The starting design is a nanobody that sits, mainly through CDR2 and CDR3, on a helix and neighbouring loops of a carrier domain-containing protein from Verrucomicrobiaceae. Every structure and binding effect described here is a computational prediction, not a measurement.

Target: MSSNPNRDPETLRRTLLTLVNEELPRLHGRTPQDWPPVSSDTQLFETGRLDSLSILHLIGAIEDHTGQPVPDWLVSMKYFQSIETITQTFGHEPTHSNA

Starting nanobody: QVQLQESGGGLVQAGGSLRLSCATSTHLSSLYAMAWFRQAPGKEREFVAVLNLVFDVTDYANSVKNRFTISRDNAKNTVYLQMNSLKPEDTAVYYCAAANDQNGYADEDEWDNWGQGTQVTVSS

Folding the sequences together gives this model.
Amino acid sequence: MSSNPNRDPETLRRTLLTLVNEELPRLHGRTPQDWPPVSSDTQLFETGRLDSLSILHLIGAIEDHTGQPVPDWLVSMKYFQSIETITQTFGHEPTHSNA
Amino acid sequence: QVQLQESGGGLVQAGGSLRLSCATSTHLSSLYAMAWFRQAPGKEREFVAVLNLVFDVTDYANSVKNRFTISRDNAKNTVYLQMNSLKPEDTAVYYCAAANDQNGYADEDEWDNWGQGTQVTVSS
């Protein structure tokens, strides 16, 4: 594993905000009235913003960002509560050594 | 094939502490995850702790939660298991395991490489 500028938390946060607020509504034919924008702190499960299909898109975005698969045991409400939670869990650079 | 070697086992009184080490033959950066399992005589091997090396997230078996801590030292290519407040029920051979590209969790069949084990004995 090596350091990658695209793997910092702020880049992932922006990617996830764009995904949830722009890409998912467009892909599913939703309007801003049907799909009001969320912030990083919005509780995705409690506000009804997240279903099984949206979780798959979020996983895809995380995997694209990190270049690594997301293990099944991390796909849970504990780690997917909000964009902020996802970002803090998956957005940090690996702690692996720099060669 | 990654080689794993556990060390740090021994005899300790109940309530005591031990730190186990698992040295790897490769950089930890080339691994996806590492775990500790244990096997008491006459029992099945059971999950103890997992560390995902990519995301730095850990989890533990309920029986050891808040007493055991899994950690890493990248410079030494070593993963540790700090065991505090040890109980006689913790007596077992402890094994470390590694996954190269995707990990299991509590299912031992999903781990690619295993060490030879180190004995931990907790006297009452």
């Amino acid at each position: 594993m090596s350091s990658n500028p695209n793997r910092d938390p702020e880049t992932l946060r922006r990617t996830l905000l764009t995904l949830v607020n722009e890409e998912l509504p467009r892909l599913h034919g939703r309007t801003p009235q049907d799909w009001p924008p969320v912030s990083s702190d919005t509780q995705l499960f409690e506000t009804g913003r997240l279903d099984s299909l949206s979780i798959l898109h979020l996983i895809g975005a995380i995997e694209d960002h990190t270049g690594q698969p997301v293990p099944d045991w991390l796909v849970s409400m504990k780690y997917f509560q909000s964009i902020e939670t996802i970002t803090q869990t998956f957005g940090h650079e690996p702690t692996h050594s720099n060669a | 094939q990654v080689q794993l070697q556990e060390s740090g086992g021994g005899l300790v009184q109940a309530g005591g502490s031990l730190r186990l080490s698992c040295a790897t033959s490769t950089h930890l950066s080339s691994l996806y995850a590492m775990a500790w399992f244990r096997q008491a005589p006459g029992k099945e091997r059971e999950f103890v702790a997992v560390l995902n090396l990519v995301f730095d997230v850990t989890d533990y078996a309920n029986s050891v939660k808040n007493r055991f801590t899994i950690s890493r030292d990248n410079a030494k290519n070593t993963v540790y298991l700090q065991m505090n407040s040890l109980k006689p029920e913790d007596t077992a051979v402890y094994y470390c395991a590694a996954a190269n590209d995707q990990n299991g969790y509590a299912d031992e069949d999903e781990w690619d490489n295993w060490g030879q084990g180190t004995q931990v004995t907790v006297s009452s």

Numbering is sequential along each chain. The binder's Val50, Val57, Asp59 and Tyr105 gather around the target's Trp73, with Val57 also reaching Leu74 and Tyr79. The binder's Phe55 lies against target residues Thr66, Pro69, Val70, Pro71, Leu74 and Phe90. Along the target's loop, the binder's Val54 meets Gln68, Asn103 meets Pro71, and Tyr32 rests on both prolines while hydrogen-bonding to the Pro69 backbone.

Swapping in L31N, Y32W and Y105K is predicted to weaken binding. The mutant has no reliable placement on the target. Leu31 has no steady contact to lose, but tryptophan lacks the hydroxyl of Tyr32, and lysine replaces the ring against the target's Trp73 with a flexible, charged chain. Either could matter, and the starting design remains the running best.

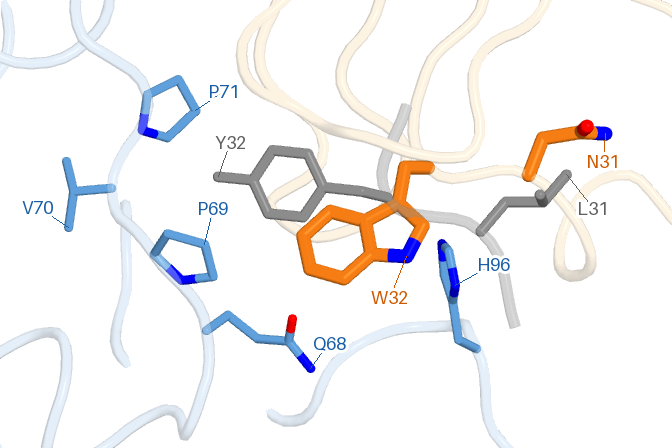
Y32W and L31N near the target's Pro69, Pro71 and His96, with old side chains gray, new ones orange and target residues blue. Here and below, any dashes link polar atoms that lie close in one sampled model; the text follows the consensus of the predictions, so the two can differ.

Modelling V50I, V57S and D59L together suggests much poorer binding. All three original residues touch the target's Trp73, and the mutant finds no convincing pose. Serine gives up the nonpolar surface that Val57 offers Leu74 and Tyr79 as well, although the reshaping at 50 and 59 could be just as responsible.

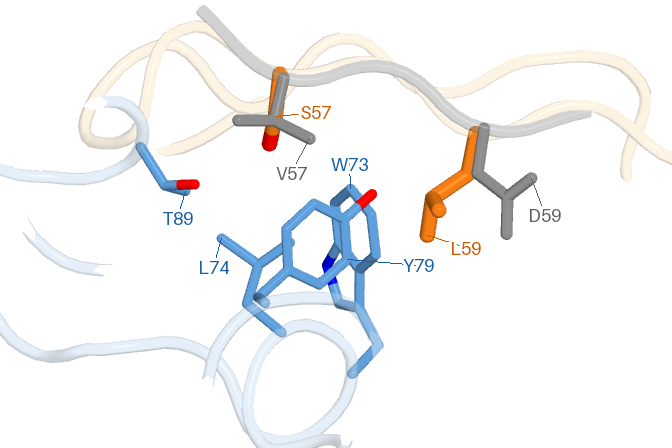
V57S and D59L, overlaid on the earlier pose, beside the target's Trp73, Leu74 and Tyr79.

The binder with S29D and V57R is a far weaker predicted hit than the running best. How it would sit is uncertain. Ser29 has no steady partner, whereas Val57 lies against the target's Trp73, Leu74 and Tyr79. I suspect that patch suits a long, charged arginine poorly, but the two substitutions are not separated.

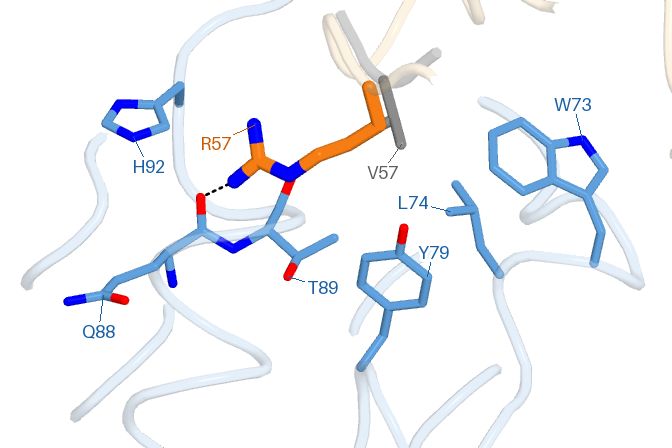
V57R beside the target's Trp73, Leu74 and Tyr79.

After D56N and G104A, the binder is expected to hold the target more tightly, and this mutant becomes the running best. Asp56 only grazes the target's Thr95, and the neutral Asn56 has no steady contact. Ala104, like the glycine, just brushes Trp73. Elsewhere, the binder's Gln102 gains packing on Pro69, Tyr32 loses its hydrogen bond and its contact with Pro71, and Phe55 leaves Val70. These contacts do not explain the gain, though alanine might stiffen CDR3.

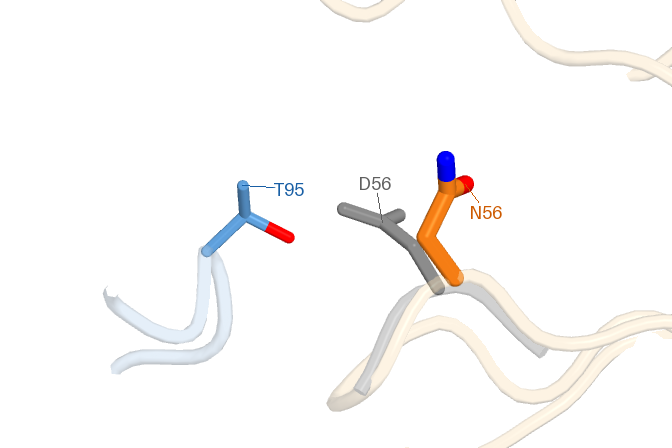
D56N beside the target's Thr95.

Introducing L31A, V50W and F55V should, by the prediction, leave a much weaker binder. No dependable pose emerges. Phe55 now covers the target's Thr66, Pro69, Pro71 and Phe90, a spread that valine is probably too short to span. Tryptophan at 50 may also crowd Trp73, while Leu31 has no regular contact to give up.

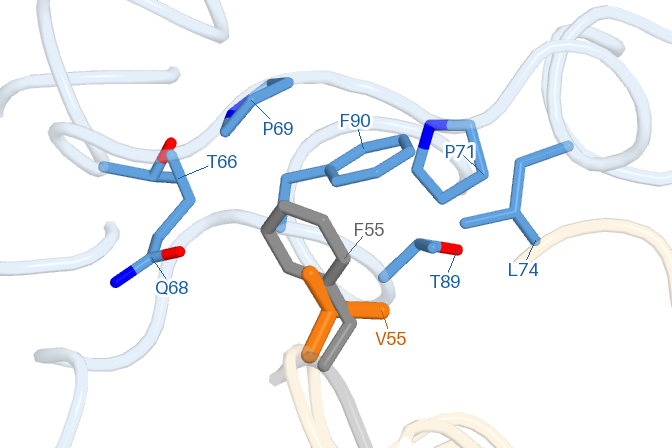
F55V among the target's Thr66, Pro69, Pro71 and Phe90.

The calculation for S29Q with F55Q points to far poorer binding. The complex is again unresolved. Ser29 is not a steady part of the interface, so suspicion falls on position 55, where glutamine puts a polar amide against the target's prolines and Phe90. Both replacements of Phe55 fit a need for a large nonpolar ring, though neither comes alone.

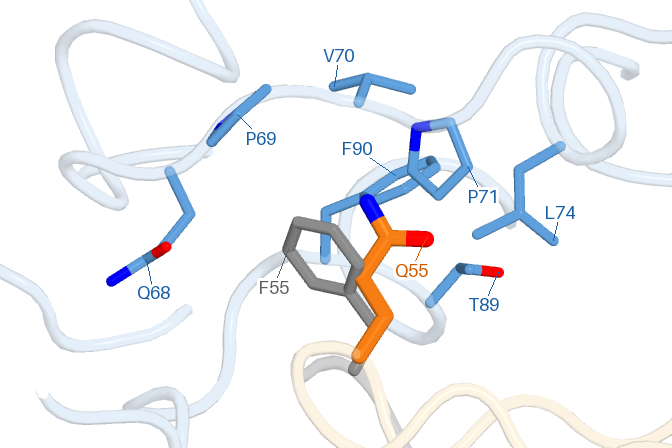
F55Q, overlaid on the earlier pose, near the target's Pro69, Pro71 and Phe90.

With L53F and N103S, the binder is computed to be a much weaker hit. Leu53 grazes the target's His96, while Phe53 makes a backbone hydrogen bond to Thr95. In the running best, Asn103 packs on the target's Asp72 and hydrogen-bonds to its backbone; the shorter serine does neither and merely brushes Trp73. The binder's Asp59 also loses Trp73, while Phe55 gains Leu74. The losses plausibly outweigh the gains.

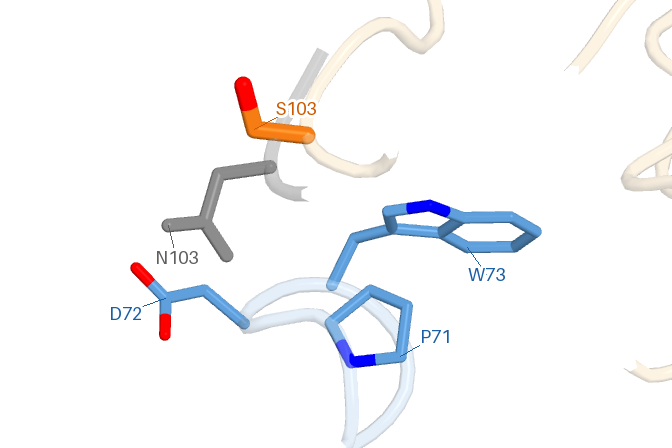
N103S beside the target's Pro71, Asp72 and Trp73.

After D59G, the binder's predicted grip is far looser than that of the running best. The mutant cannot be placed with any confidence, and this time a single substitution is responsible. Glycine removes the side chain that lies against the target's Trp73 and may loosen the binder's own strand. Since the earlier leucine also belongs to a poorer mutant, aspartate's shape or polarity may matter beyond mere bulk.

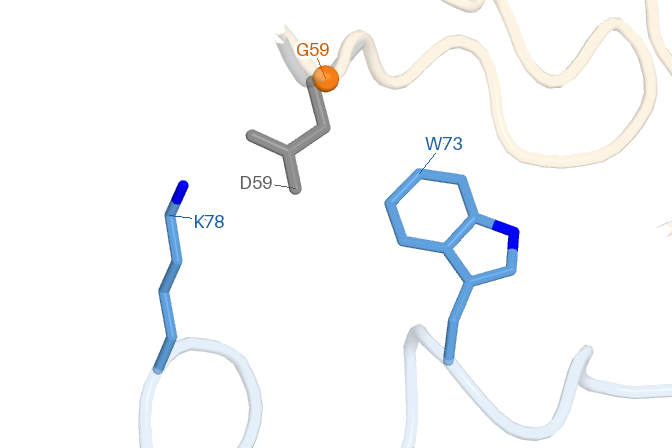
D59G, overlaid on the earlier pose, near the target's Trp73 and Lys78.

Swapping in Y105R is expected to leave a far weaker binder. Tyr105 sets an aromatic ring against the target's Trp73, and with arginine there is no trustworthy pose. Arginine can stack on tryptophan in other settings, but here, as with lysine, a long cationic side chain appears to be a poor substitute for the ring.

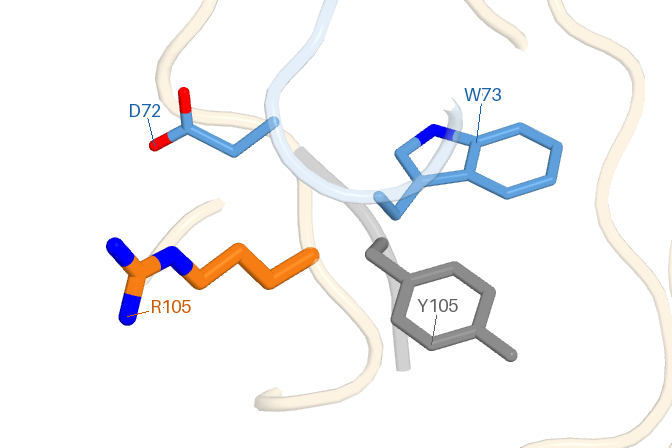
Y105R, overlaid on the earlier pose, beside the target's Asp72 and Trp73.

Modelling L53Y suggests poorer binding. Leu53 only skims the target's His96, and tyrosine finds no steady partner at all. The binder's Phe55 gains Leu74 while Asn103 stops packing on Asp72, much as in the Phe53 mutant. A ring at 53 may therefore shift the binder slightly without adding useful side-chain contact.

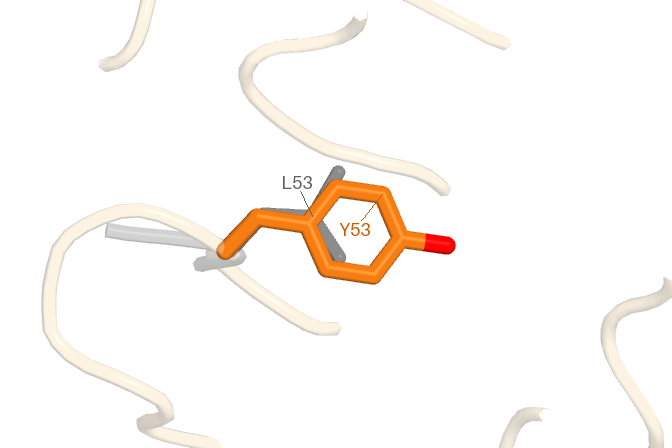
L53Y, with no target residue close enough to be drawn.

The binder carrying L31V, L53P and Q102A comes out as a far weaker predicted hit. Its position on the target is unclear. Alanine trims away most of the side chain with which Gln102 meets the target's Pro69, and proline at 53 could distort CDR2 just ahead of Phe55. Leu31 has no steady contact, and the blame cannot be divided.

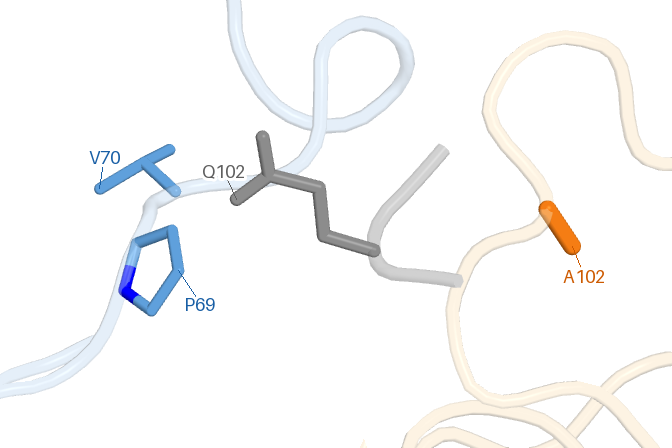
Q102A, overlaid on the earlier pose, near the target's Pro69 and Val70.

After V57S and Q102L, the modelled hold on the target is much looser. No binding mode stands out. Serine again takes away the valine's nonpolar packing on the target's Trp73, Leu74 and Tyr79. Leucine could in principle take over from Gln102 against Pro69, but its own effect cannot be read from this pair.

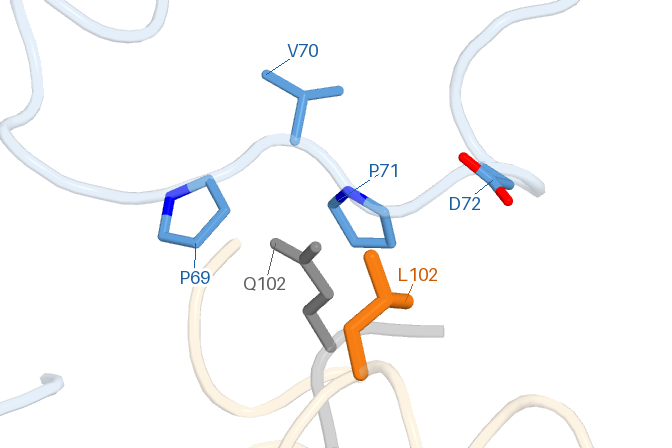
Q102L, overlaid on the earlier pose, near the target's Pro69, Val70 and Pro71.

Putting in S29P, Q102L and Y105K is predicted to weaken the binder greatly. The pose is once more indeterminate. Proline constrains CDR1 at a position without steady contact, and leucine changes the residue facing the target's Pro69. Losing the Tyr105 ring from Trp73 could be enough by itself, given the result with arginine.

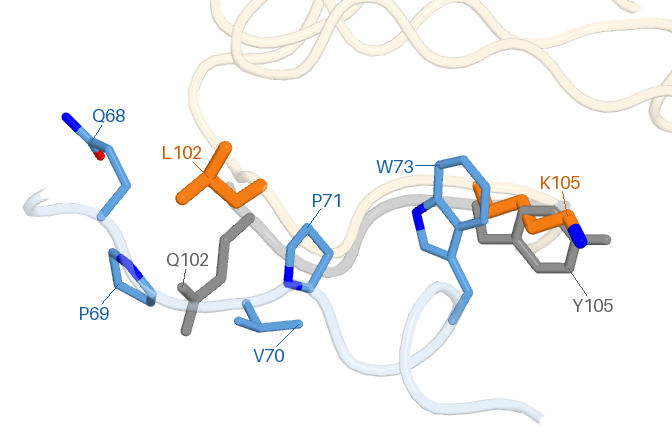
Q102L and Y105K near the target's Pro69, Pro71 and Trp73.

Modelling Q102P suggests better binding, and the substitution is carried into the running best. Proline packs on the target's Pro69 just as glutamine does, so a new partner is not the explanation. My inference is that its ring holds CDR3 in a suitable shape while keeping the contact, something alanine and leucine would not do in the same way.

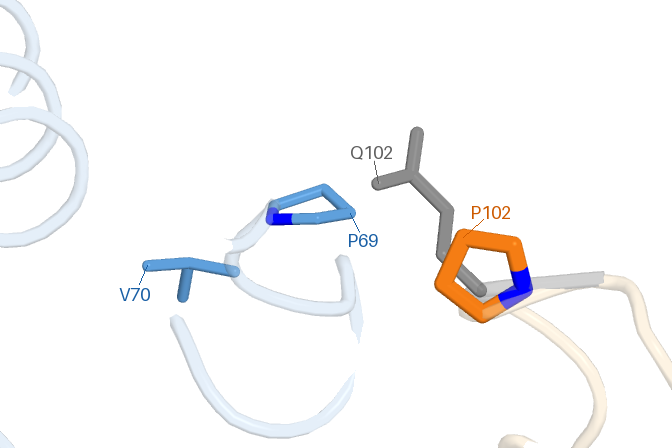
Q102P beside the target's Pro69 and Val70.

The binder with S30R, D101N and W111F is a stronger predicted hit, and it takes over as the running best. Where Ser30 has no steady contact, the longer Arg30 hydrogen-bonds to the backbone of the target's last residue, Ala99. Positions 101 and 111 have no steady contact before or after. The binder's Ala104 gains a backbone hydrogen bond to Trp73, and Tyr32 leaves Pro69. The arginine is an attractive explanation, but the gain belongs to the set.

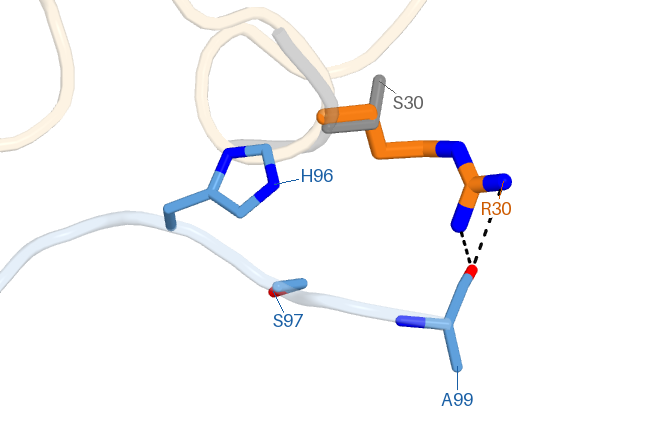
S30R near the target's His96, Ser97 and Ala99.

After Y105M, the binder is computed to hold on far more loosely. Methionine still packs on the target's Trp73, so simply touching it is not enough. Because methionine is uncharged, charge alone cannot account for all the results at 105. What lysine, arginine and methionine all lack is tyrosine's flat, rigid ring and its hydroxyl.

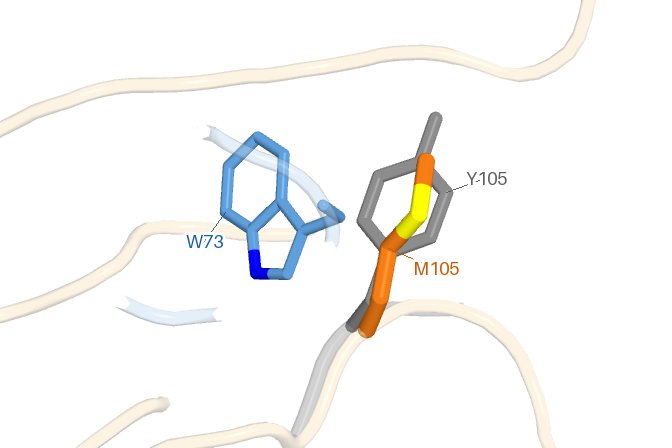
Y105M beside the target's Trp73.

Swapping in L53H and V57Y should leave a much weaker binder, according to the model. The mutant has no well-defined pose. By now Leu53 makes a backbone hydrogen bond to the target's Thr95, which histidine might disturb, and tyrosine may be too bulky for Val57's place against Trp73, Leu74 and Tyr79. With the serine and arginine mutants, this hints that 57 needs to be both compact and nonpolar.

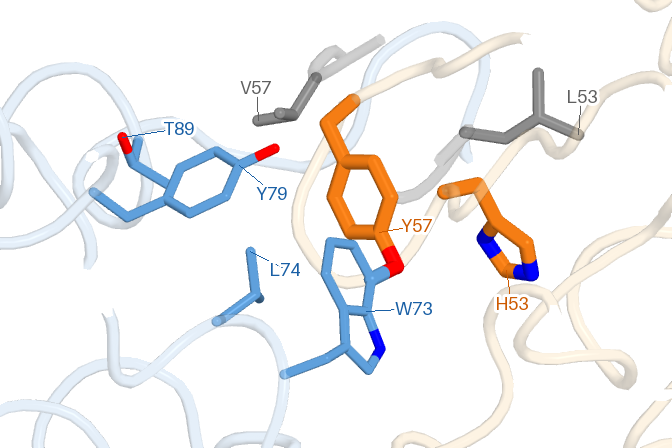
V57Y and L53H, with the target's Trp73, Leu74 and Tyr79 drawn.

The calculation for Y32E with N103D suggests poorer binding. Tyr32 now packs on and hydrogen-bonds to the target's His96, and glutamate keeps neither interaction. Asp103 preserves the asparagine's packing and backbone hydrogen bond at the target's Asp72, but brings a negative charge close to another. The binder's Lys65 also ends up near the target's Lys78. Lost contact and like-charge repulsion may both contribute.

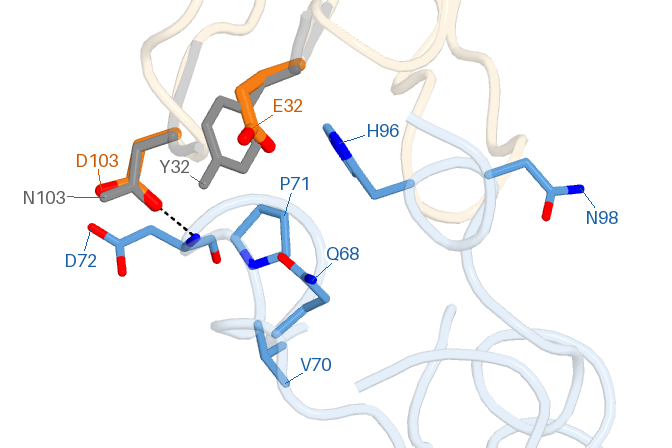
N103D and Y32E near the target's Asp72 and His96.

The best design overall carries S30R, D56N, D101N, Q102P, G104A and W111F. It is predicted to bind far better than the start, with moderate confidence in the modelled interface.

Final nanobody: QVQLQESGGGLVQAGGSLRLSCATSTHLSRLYAMAWFRQAPGKEREFVAVLNLVFNVTDYANSVKNRFTISRDNAKNTVYLQMNSLKPEDTAVYYCAAANNPNAYADEDEFDNWGQGTQVTVSS

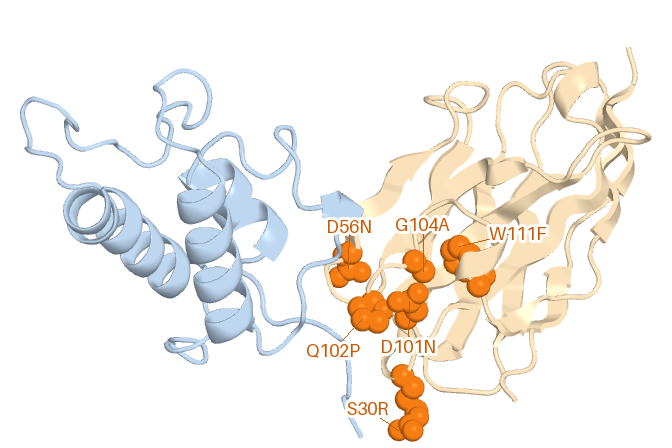
The final complex, with the target pale blue, the binder pale orange and the side chains that differ from the start as orange spheres.

The predictions favor a binder built around the target's Trp73, with Tyr105 and Asp59 against it. These have the clearest support, since changing either alone is very costly. They also favor a compact nonpolar residue at 57, facing Trp73, Leu74 and Tyr79, and a large hydrophobic ring at 55, over Thr66, Pro71 and Phe90, although that evidence comes from combined substitutions. In CDR3, proline is preferred at 102 against Pro69, and a neutral asparagine suits 103 beside Asp72.

The target's C-terminal tail supplies a further, mostly polar contact area. The binder's Leu53, Val54 and framework Arg72 hydrogen-bond to Thr95, while CDR1 residues Ser29 through Tyr32 engage His96, Ser97 and Ala99, though few of these contacts are tested individually. On these predictions, I would avoid flexible chains in place of Tyr105, glycine at 59, rings at 53, small or polar residues at 55, polar or bulky ones at 57, and negative charge next to the target's Asp72.